The target is a bacterial HD domain-containing protein.

Target sequence: MATLEQAIAFAAKQHAGQVDKANAPYILHPLRVMLNVPNIEHKIIAVLHDVLEDTETSIEDLQALGFQPHIIEAIVALTKQKVSHEYKPLNGPYKTLWRVL

Starting nanobody, numbered sequentially along the chain: EVQLVESGGGLVQPGGSLRLSCAASGYTVSDLRNGWYRQAPGKGREFVAAISSSGRTKYADSVKGRFTISRDNSKNTVYLQMNSLRAEDTAVYYCAARGSPTTRNYYWGQGTQVTVSS

In silico complex, binder last:
């Protein structure tokens, strides 16, 4: 089972070299979101929330690292909501995470 | 149907510049991750640059500081500005759009040749 430390390391590796609109290292955003959410599961989801959208990361990569299916499903749901431009509110335990992303 | 049509390739001297264009149809360029990849003869396809739906950019180490990816949503077009070109940048350049946010299913253009030679 993948750990928070493994999630942080993976996110940092995948986002390496990316910059935000102010030309600052992009990894600072997922880290900031992670620090602003409670429990470990939400922190894992938060730090990984942009890897599917902004990097070459696939579901298979996350599965191979050992992240649990419900964590991967949450990341997929967050990614689809951001991409579609037709935002639908997330229901269930991850609703508040969507608001901080 | 998603279509991607590259243009702007050509022959250029070392140190020169080119701007590649990728005209997209069948989707809105701001809705998907778009990128540029290249393939030199006898080698595999390698990542060059990408721009996410939210506008985040990423570059291969070999092109950082020389290449800039951008998009113009009013023209539904993705660009690659290539400056300070080197012989090792010689390749066919492909525009790509990620067809699914969860997998590596990409739509690809036909490619445009970039040749850097004196």
């Amino acid at each position: 089972m993948a750990t928070l430390e493994q999630a942080i390391a993976f996110a940092a590796k995948q986002h390496a070299g990316q910059v935000d609109k102010a030309n600052a290292p992009y990894i600072l955003h997922p880290l900031r979101v992670m620090l602003n959410v409670p429990n470990i599961e939400h922190k894992i989801i938060a730090v990984l929330h942009d890897v599917l959208e902004d990097t070459e990361t696939s579901i298979e990569d996350l599965q191979a690292l050992g992240f649990q299916p419900h964590i991967i499903e949450a990341i997929v749901a967050l990614t689809k909501q951001k991409v579609s431009h037709e935002y639908k509110p997330l229901n269930g335990p991850y609703k508040t995470l969507w608001r901080v992303l | 149907e998603v279509q991607l049509v590259e243009s702007g390739g050509g022959l250029v001297q070392p140190g020169g510049s080119l701007r590649l264009s990728c005209a997209a149809s069948g989707y809105t360029v701001s809705d998907l991750r778009n990128g540029w990849y290249r393939q030199a003869p006898g080698k595999g396809r390698e990542f060059v640059a990408a721009i996410s739906s939210s506008g985040r950019t990423k570059y291969a180490d070999s092109v950082k500081g020389r290449f800039t990816i951008s998009r113009d949503n009013s023209k539904n077009t993705v660009y690659l500005q290539m400056n300070s070109l080197r012989a090792e940048d010689t390749a066919v350049y492909y525009c790509a759009a990620r067809g699914s946010p969860t997998t590596r299913n990409y739509y690809w253009g036909q490619g445009t040749q970039v040749t850097v030679s004196s």

All structures and binding outcomes here were computed, and none was measured.

Round 1 combined R33Y, S54R and T57I, and the variant ranked higher than the starting nanobody. In CDR1, Y33 gave up arginine's salt bridge to the target's E56 but lay against D54, T55 and E56. In CDR2, S54 had only grazed the target, whereas R54 formed salt bridges with its D50, E53 and D54, despite the like charge of K82 nearby. I57 brushed the target's G17 and Q18. A positive charge in an acidic cluster was a plausible source of the gain, though the mutations were not separated. All three entered the working design.

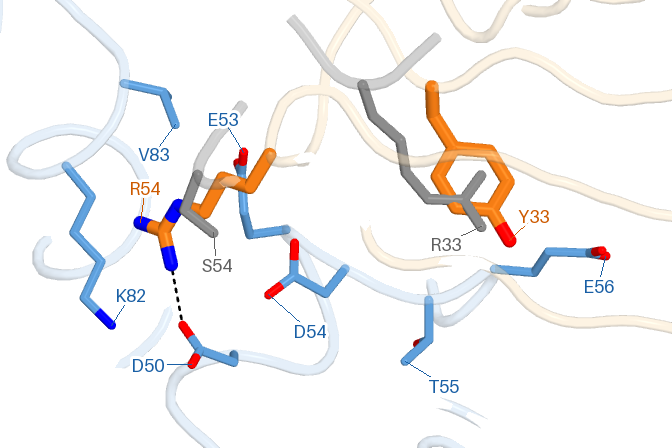
R33Y and S54R beside target D50, E53, D54, T55, E56 and K82, with old side chains gray, new ones orange and target residues blue. In every panel, a dashed line is a polar contact in that particular model; the text goes by what most predictions agree on, which may be fewer bonds.

Round 2 reversed one of them with I57T, which gave a poorer predicted binder. The model could no longer place the nanobody reliably. Isoleucine therefore contributed something, although its faint contact with the target's G17 and Q18 did little to explain what. I57 stayed.

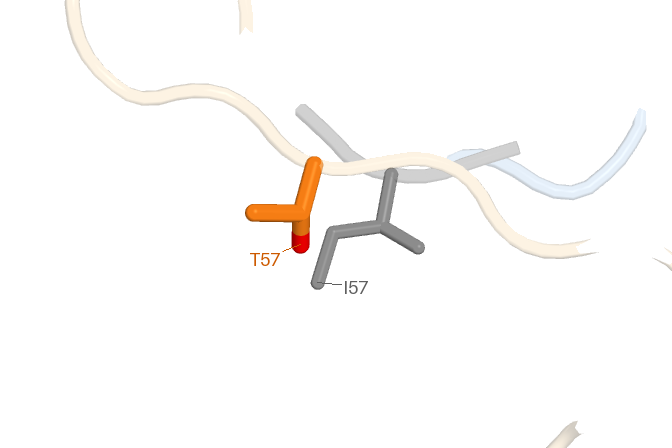
I57T, with no target residue near enough to be drawn.

In round 3, S52G ranked far lower than the working design. This CDR2 serine had rested against the target's D54 and hydrogen-bonded to it, and with glycine the binding position became uncertain. Losing the hydroxyl, and perhaps loosening the loop, was the likely cost.

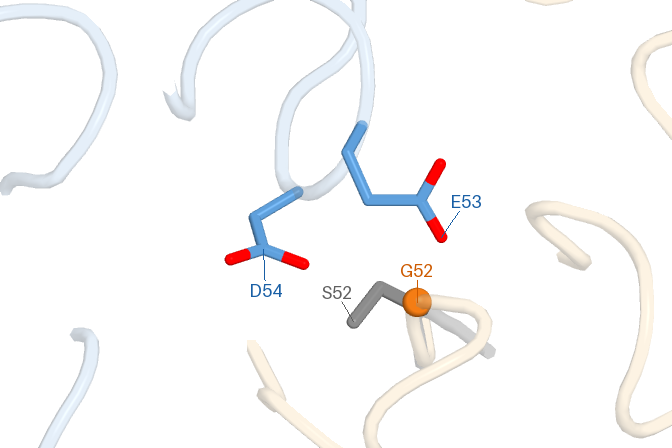
S52G next to target E53 and D54.

Round 4 introduced Y33L, S53T and R98F, a set expected to hurt binding badly. No dependable complex emerged. Leucine replaced the ring that covered the target's D54 to E56, and threonine added a branch to a serine bonded to the target's E53. In CDR3, phenylalanine could not supply R98's hydrogen bonds to the backbone of target L52 and T55. Any of these could have been responsible.

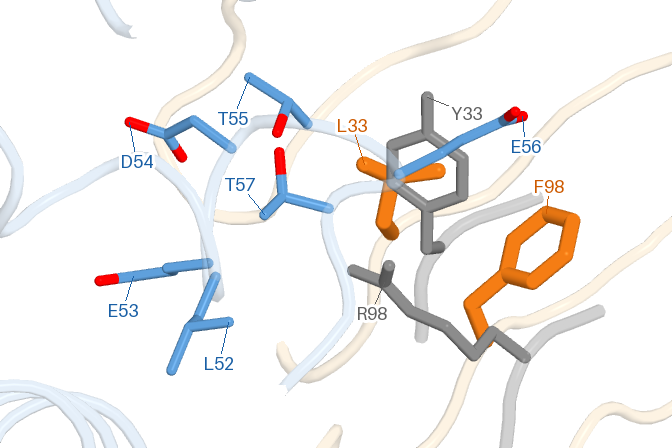
Y33L and R98F along the target stretch from L52 to T57.

S53A and Y106P followed in round 5, and the pair ranked lower, with no settled binding position. Alanine lacked the hydroxyl that had bonded to the target's E53. Y106, in CDR3, had only skimmed the target's E56, so any harm from proline may have come through its constraint on the backbone.

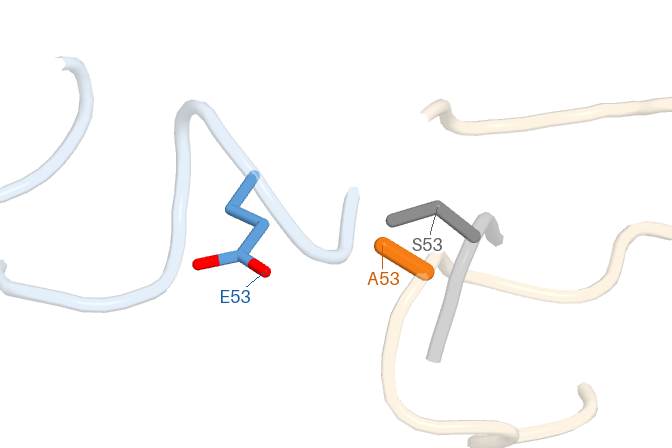
S53A beside target E53.

Round 6 tried Y33D, S53D and R98N and produced a much poorer predicted binder. The model found no convincing fit. Both aspartates put negative charge where the old side chains had met acidic target residues (E53, D54 and E56), making repulsion a reasonable explanation. Asparagine was also probably too short to reach the target backbone as R98 had.

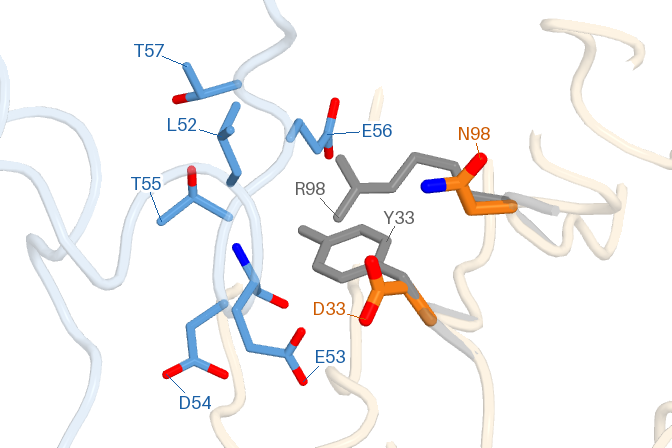
R98N and Y33D overlaid on the earlier design's pose, near target L52 to T57.

With S53G, R56I and I57V, round 7 ranked about level with the working design. G53 lost serine's bond to the target's E53. I56 kept arginine's contacts with target Y26 and D54 and added Q18, while V57 lightly touched G17, Q18 and V19. Gains and losses may have cancelled, and binder position 56 appeared able to manage without a charge. None of the mutations was kept.

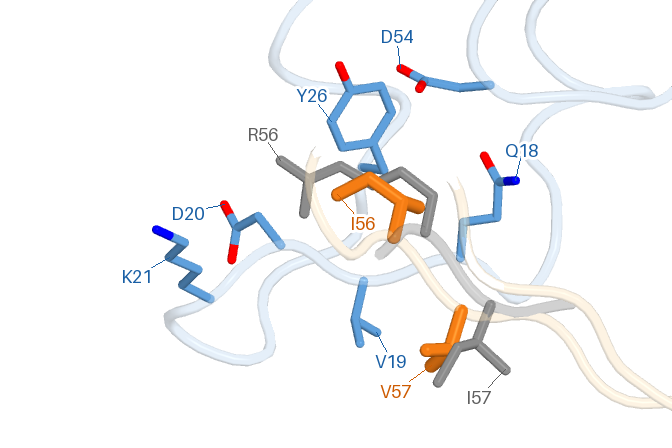
R56I and I57V near target Q18, V19, Y26 and D54.

Round 8 brought Y33R, R98H and Y106W, which together ranked far lower and left the nanobody's placement in doubt. The variant gave up the tyrosine lying over target D54 to E56 and shortened the side chain that had bonded to the backbone of L52 and T55. Tryptophan added bulk at a marginal contact with the target's E56. The individual effects could not be told apart.

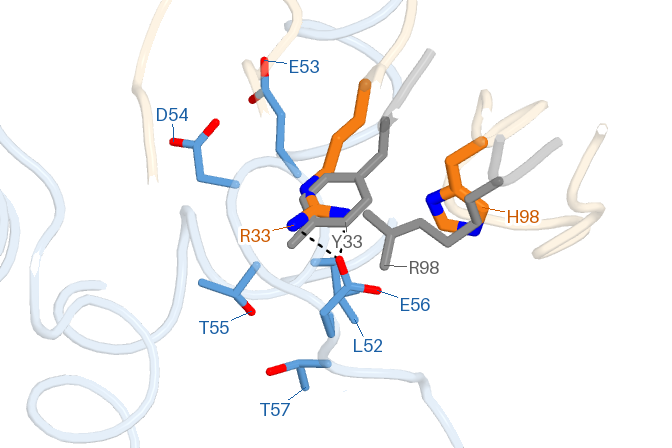
Y33R and R98H facing target residues L52 to T57.

The mutations of round 9 were R54K, R56K and I57V, and they were expected to hurt. Although the charges were preserved, the predicted complex was unreliable. Lysine lacks arginine's flat guanidinium group, which can bond in several directions, and this may have mattered where R54 bridged the target's D50, E53 and D54. The changes at binder positions 56 and 57 could also have contributed.

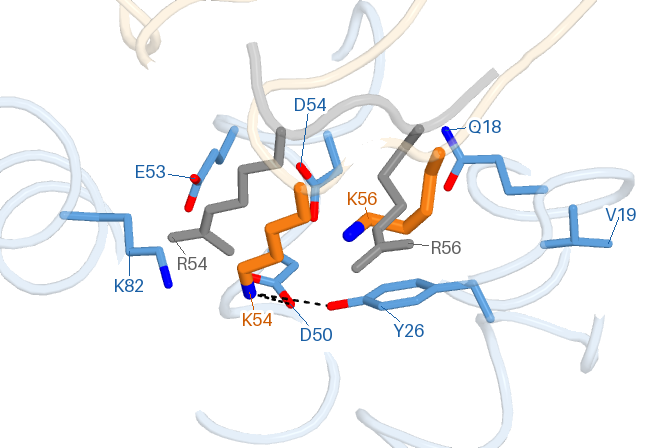
R54K and R56K among target Q18, Y26, D50, E53 and D54.

Round 10 made the single mutation Y106R, and the result was a much better predicted binder. Where tyrosine had hardly reached the target's E56, arginine formed a salt bridge with it. Elsewhere in CDR3, P101 gained contact with the target's E53, and R104 traded contact with target S58 for E60. Turning a marginal contact into a charge pair probably drove the gain, perhaps helped by these shifts. R106 joined the working design.

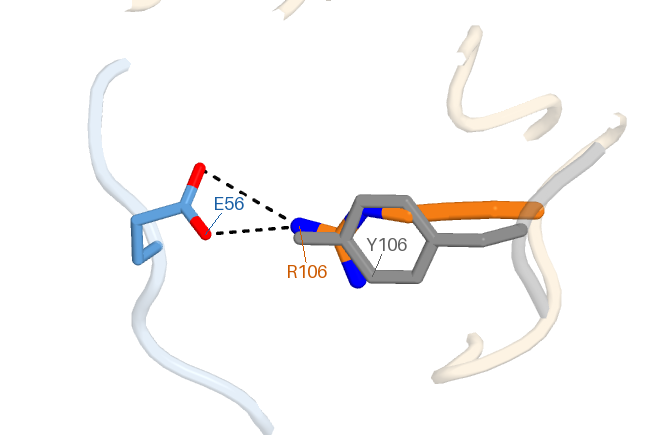
Y106R beside target E56.

In round 11, Y33R, R54S and T102Y ranked far below this new working design. R33 made a salt bridge with the target's E56, but displaced a tyrosine that by now hydrogen-bonded to both the side chain and backbone of that residue. S54 offered a hydrogen bond to target D54 in place of salt bridges across the acidic cluster. In CDR3, Y102 gained side-chain and backbone contact with the target's I59 while losing T79. The binder's K58, R98 and P101 each lost a contact too, although S52 and R98 gained others. Leaving the cluster without its arginine was a likely cost that the new contacts did not repay.

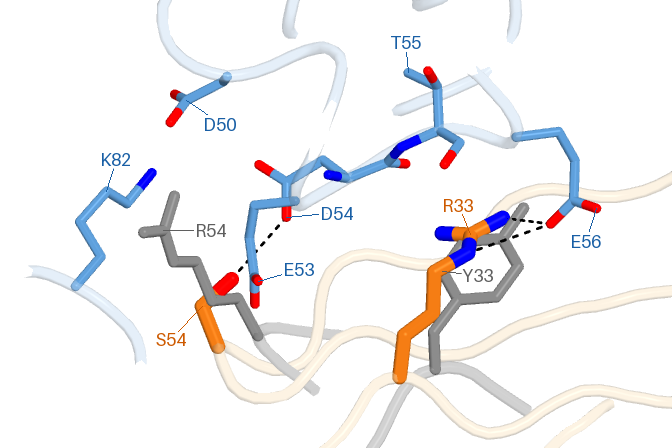
Y33R and R54S near target D50, E53, D54, T55 and E56.

Round 12 combined R54K, I57H and R106I, giving a far poorer predicted binder that the model could not dock with any certainty. Isoleucine could not preserve R106's salt bridge to the target's E56. Lysine again replaced the arginine in the acidic cluster, and histidine put a polar ring near target G17 and Q18. Each altered a residue introduced in an earlier gain.

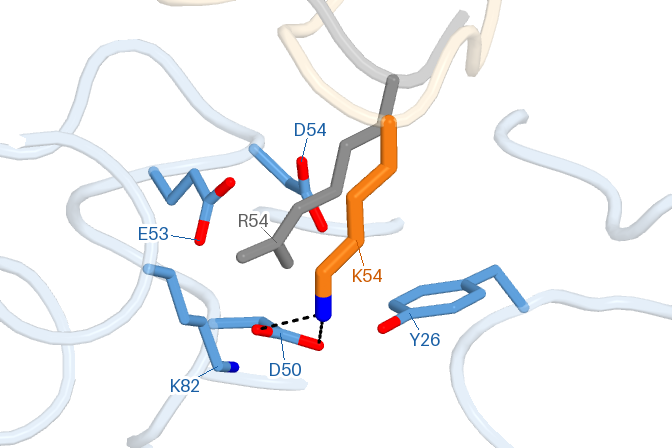
R54K beside target Y26, D50, E53, D54 and K82.

Y33K, alone in round 13, was expected to hurt severely. No well-defined complex remained. Tyrosine had offered a broad ring to the target's D54, T55 and E56, along with hydrogen bonds to E56. Even beside these acidic residues a positive charge was no substitute, which suggested that the ring's shape and its hydroxyl mattered more.

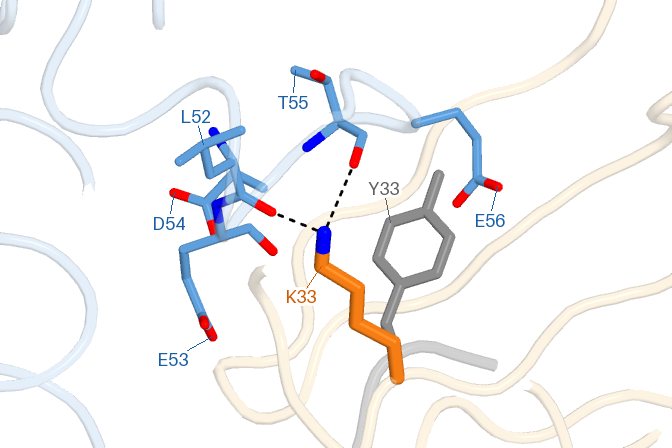
Y33K against target residues L52 to E56.

Round 14 tested R54Y, K58T and R98Y, and the design ranked much lower, its binding position unresolved. It lost three positive side chains at once. R54 had paired with the acidic cluster, K58 in CDR2 had bonded to the backbone of target K13, Q14 and A16, and R98 to that of L52, E53 and T55. The neutral replacements were presumably ill suited to carboxylates and backbone carbonyls.

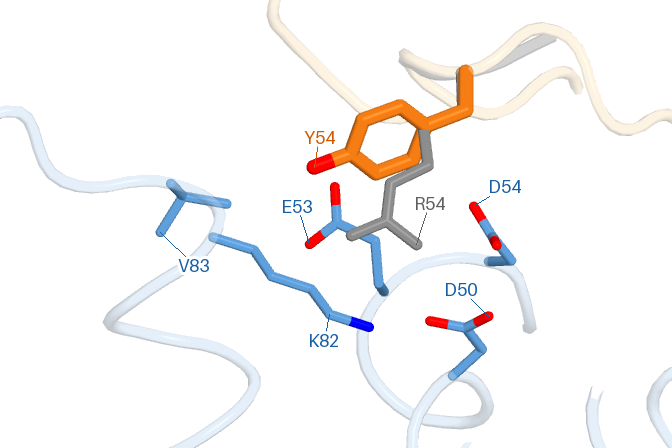
R54Y overlaid on the earlier design's pose, near target D50, E53, D54 and K82.

Round 15 isolated S53G, which made a much poorer predicted binder. The serine's hydrogen bond to the target's E53 disappeared, as did R98's bond to the backbone of the same residue, while P101 picked up contact with target V83. The same mutation had been part of an unchanged ranking in round 7, so its cost apparently depended on the accompanying mutations or on the design it was made in.

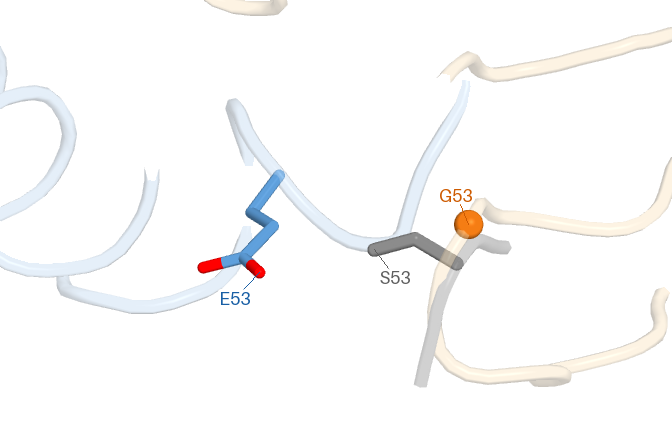
S53G next to target E53.

Y33N, R56F and P101T were tried together in round 16 and ranked far lower. The model gave no trustworthy arrangement. Asparagine lacked the ring that covered target D54 to E56, and phenylalanine put a rigid group where R56 had met Q18, Y26, D54 and the backbone of V19. Threonine replaced a proline nestled against target L52, E53 and T79. With Y33 already known to be sensitive, this said little about the other two positions.

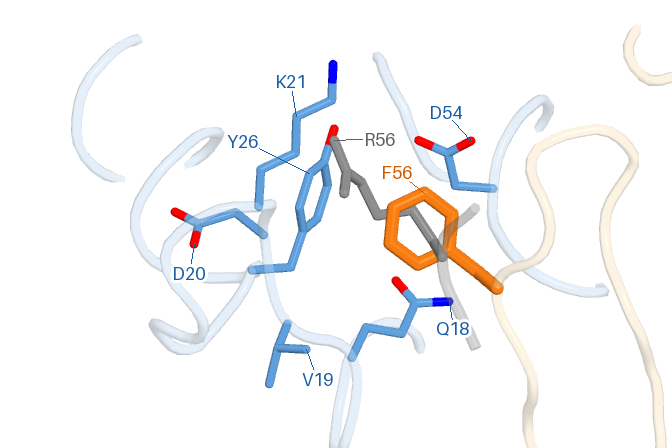
R56F near target Q18, V19, Y26 and D54.

Round 17 paired R56L with G99L, a combination expected to help. L56 retained contact with the target's Q18, Y26 and D54, while giving up arginine's bond to the V19 backbone. The binder's R54 gained a hydrogen bond to target Y26, and R104 regained contact with target S58. Position 99 in CDR3 had no lasting target contact as either glycine or leucine. Better nonpolar packing at 56 or a steadier CDR3 could have explained the gain. Both mutations were carried forward.

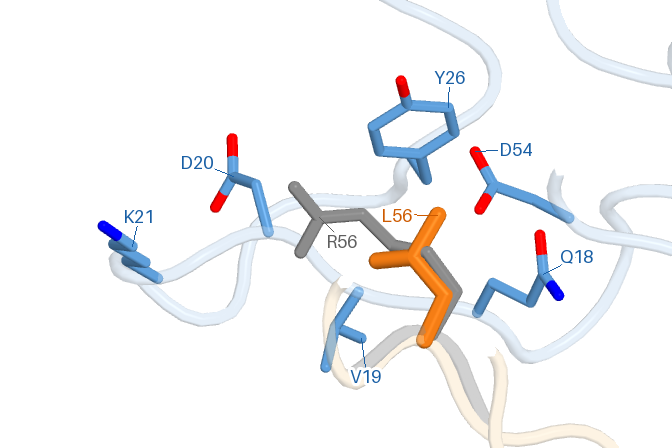
R56L beside target Q18, V19, Y26 and D54.

In round 18, A50G and S100M gave a far poorer predicted binder. A50, in CDR2, had just grazed the target's E56, and glycine lost that touch. Position 100 in CDR3 made no consistent target contact before or after. Y33 also lost its bond to the backbone of target E56, hinting at an indirect disturbance, but these small changes did not fully account for so large a drop.

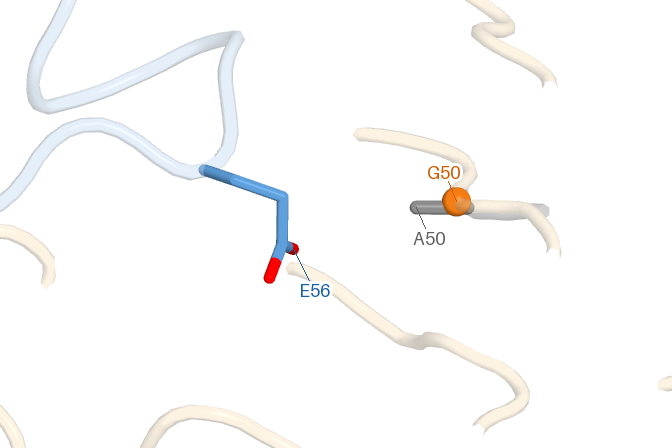
A50G near target E56.

The best design overall was that of round 17, carrying R33Y, S54R, R56L, T57I, G99L and Y106R. It ranked far higher than the starting nanobody, and its interface was predicted with confidence.

Final sequence: EVQLVESGGGLVQPGGSLRLSCAASGYTVSDLYNGWYRQAPGKGREFVAAISSRGLIKYADSVKGRFTISRDNSKNTVYLQMNSLRAEDTAVYYCAARLSPTTRNRYWGQGTQVTVSS

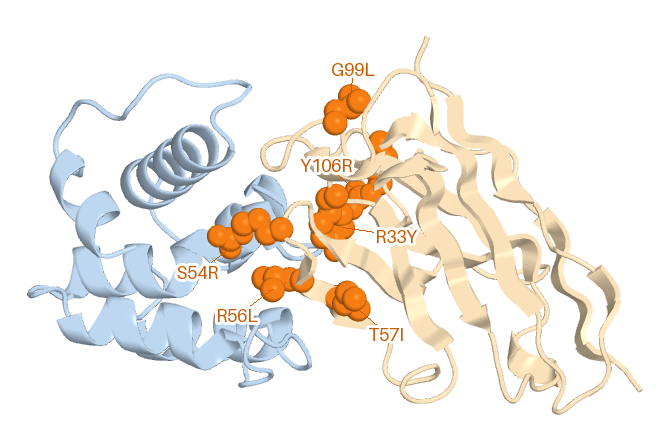
The whole final complex, with the target pale blue, the binder pale orange and side chains that differ from the start as orange spheres.

The predictions favored a binder built around the target's acidic stretch from D50 to D61, with arginines in particular places: R54 at the D50, E53 and D54 cluster, R106 at E56, and R98 along the backbone of L52, E53 and T55. The binder's R104, never varied, paired with target E60 and D61, and its K58 bonded to the backbone of K13 and Q14.

Elsewhere the models preferred uncharged side chains. They favored tyrosine at binder position 33, joined at target E56 by framework Y37 and F47, and small hydroxyl-bearing serines at 52 and 53, although the bond from S53 was not evident in the final model. An aliphatic side chain suited position 56 against target Y26, and isoleucine outranked threonine at 57. The binder's P101 and T102 covered target L52, V76, T79, K80 and V83.

The clearest changes to avoid, on these predictions, were lysine at 33 and glycine at 52 or 53. Variants that added aspartates facing the acidic stretch, or replaced R54 or R98, also ranked lower every time, though always with other mutations present.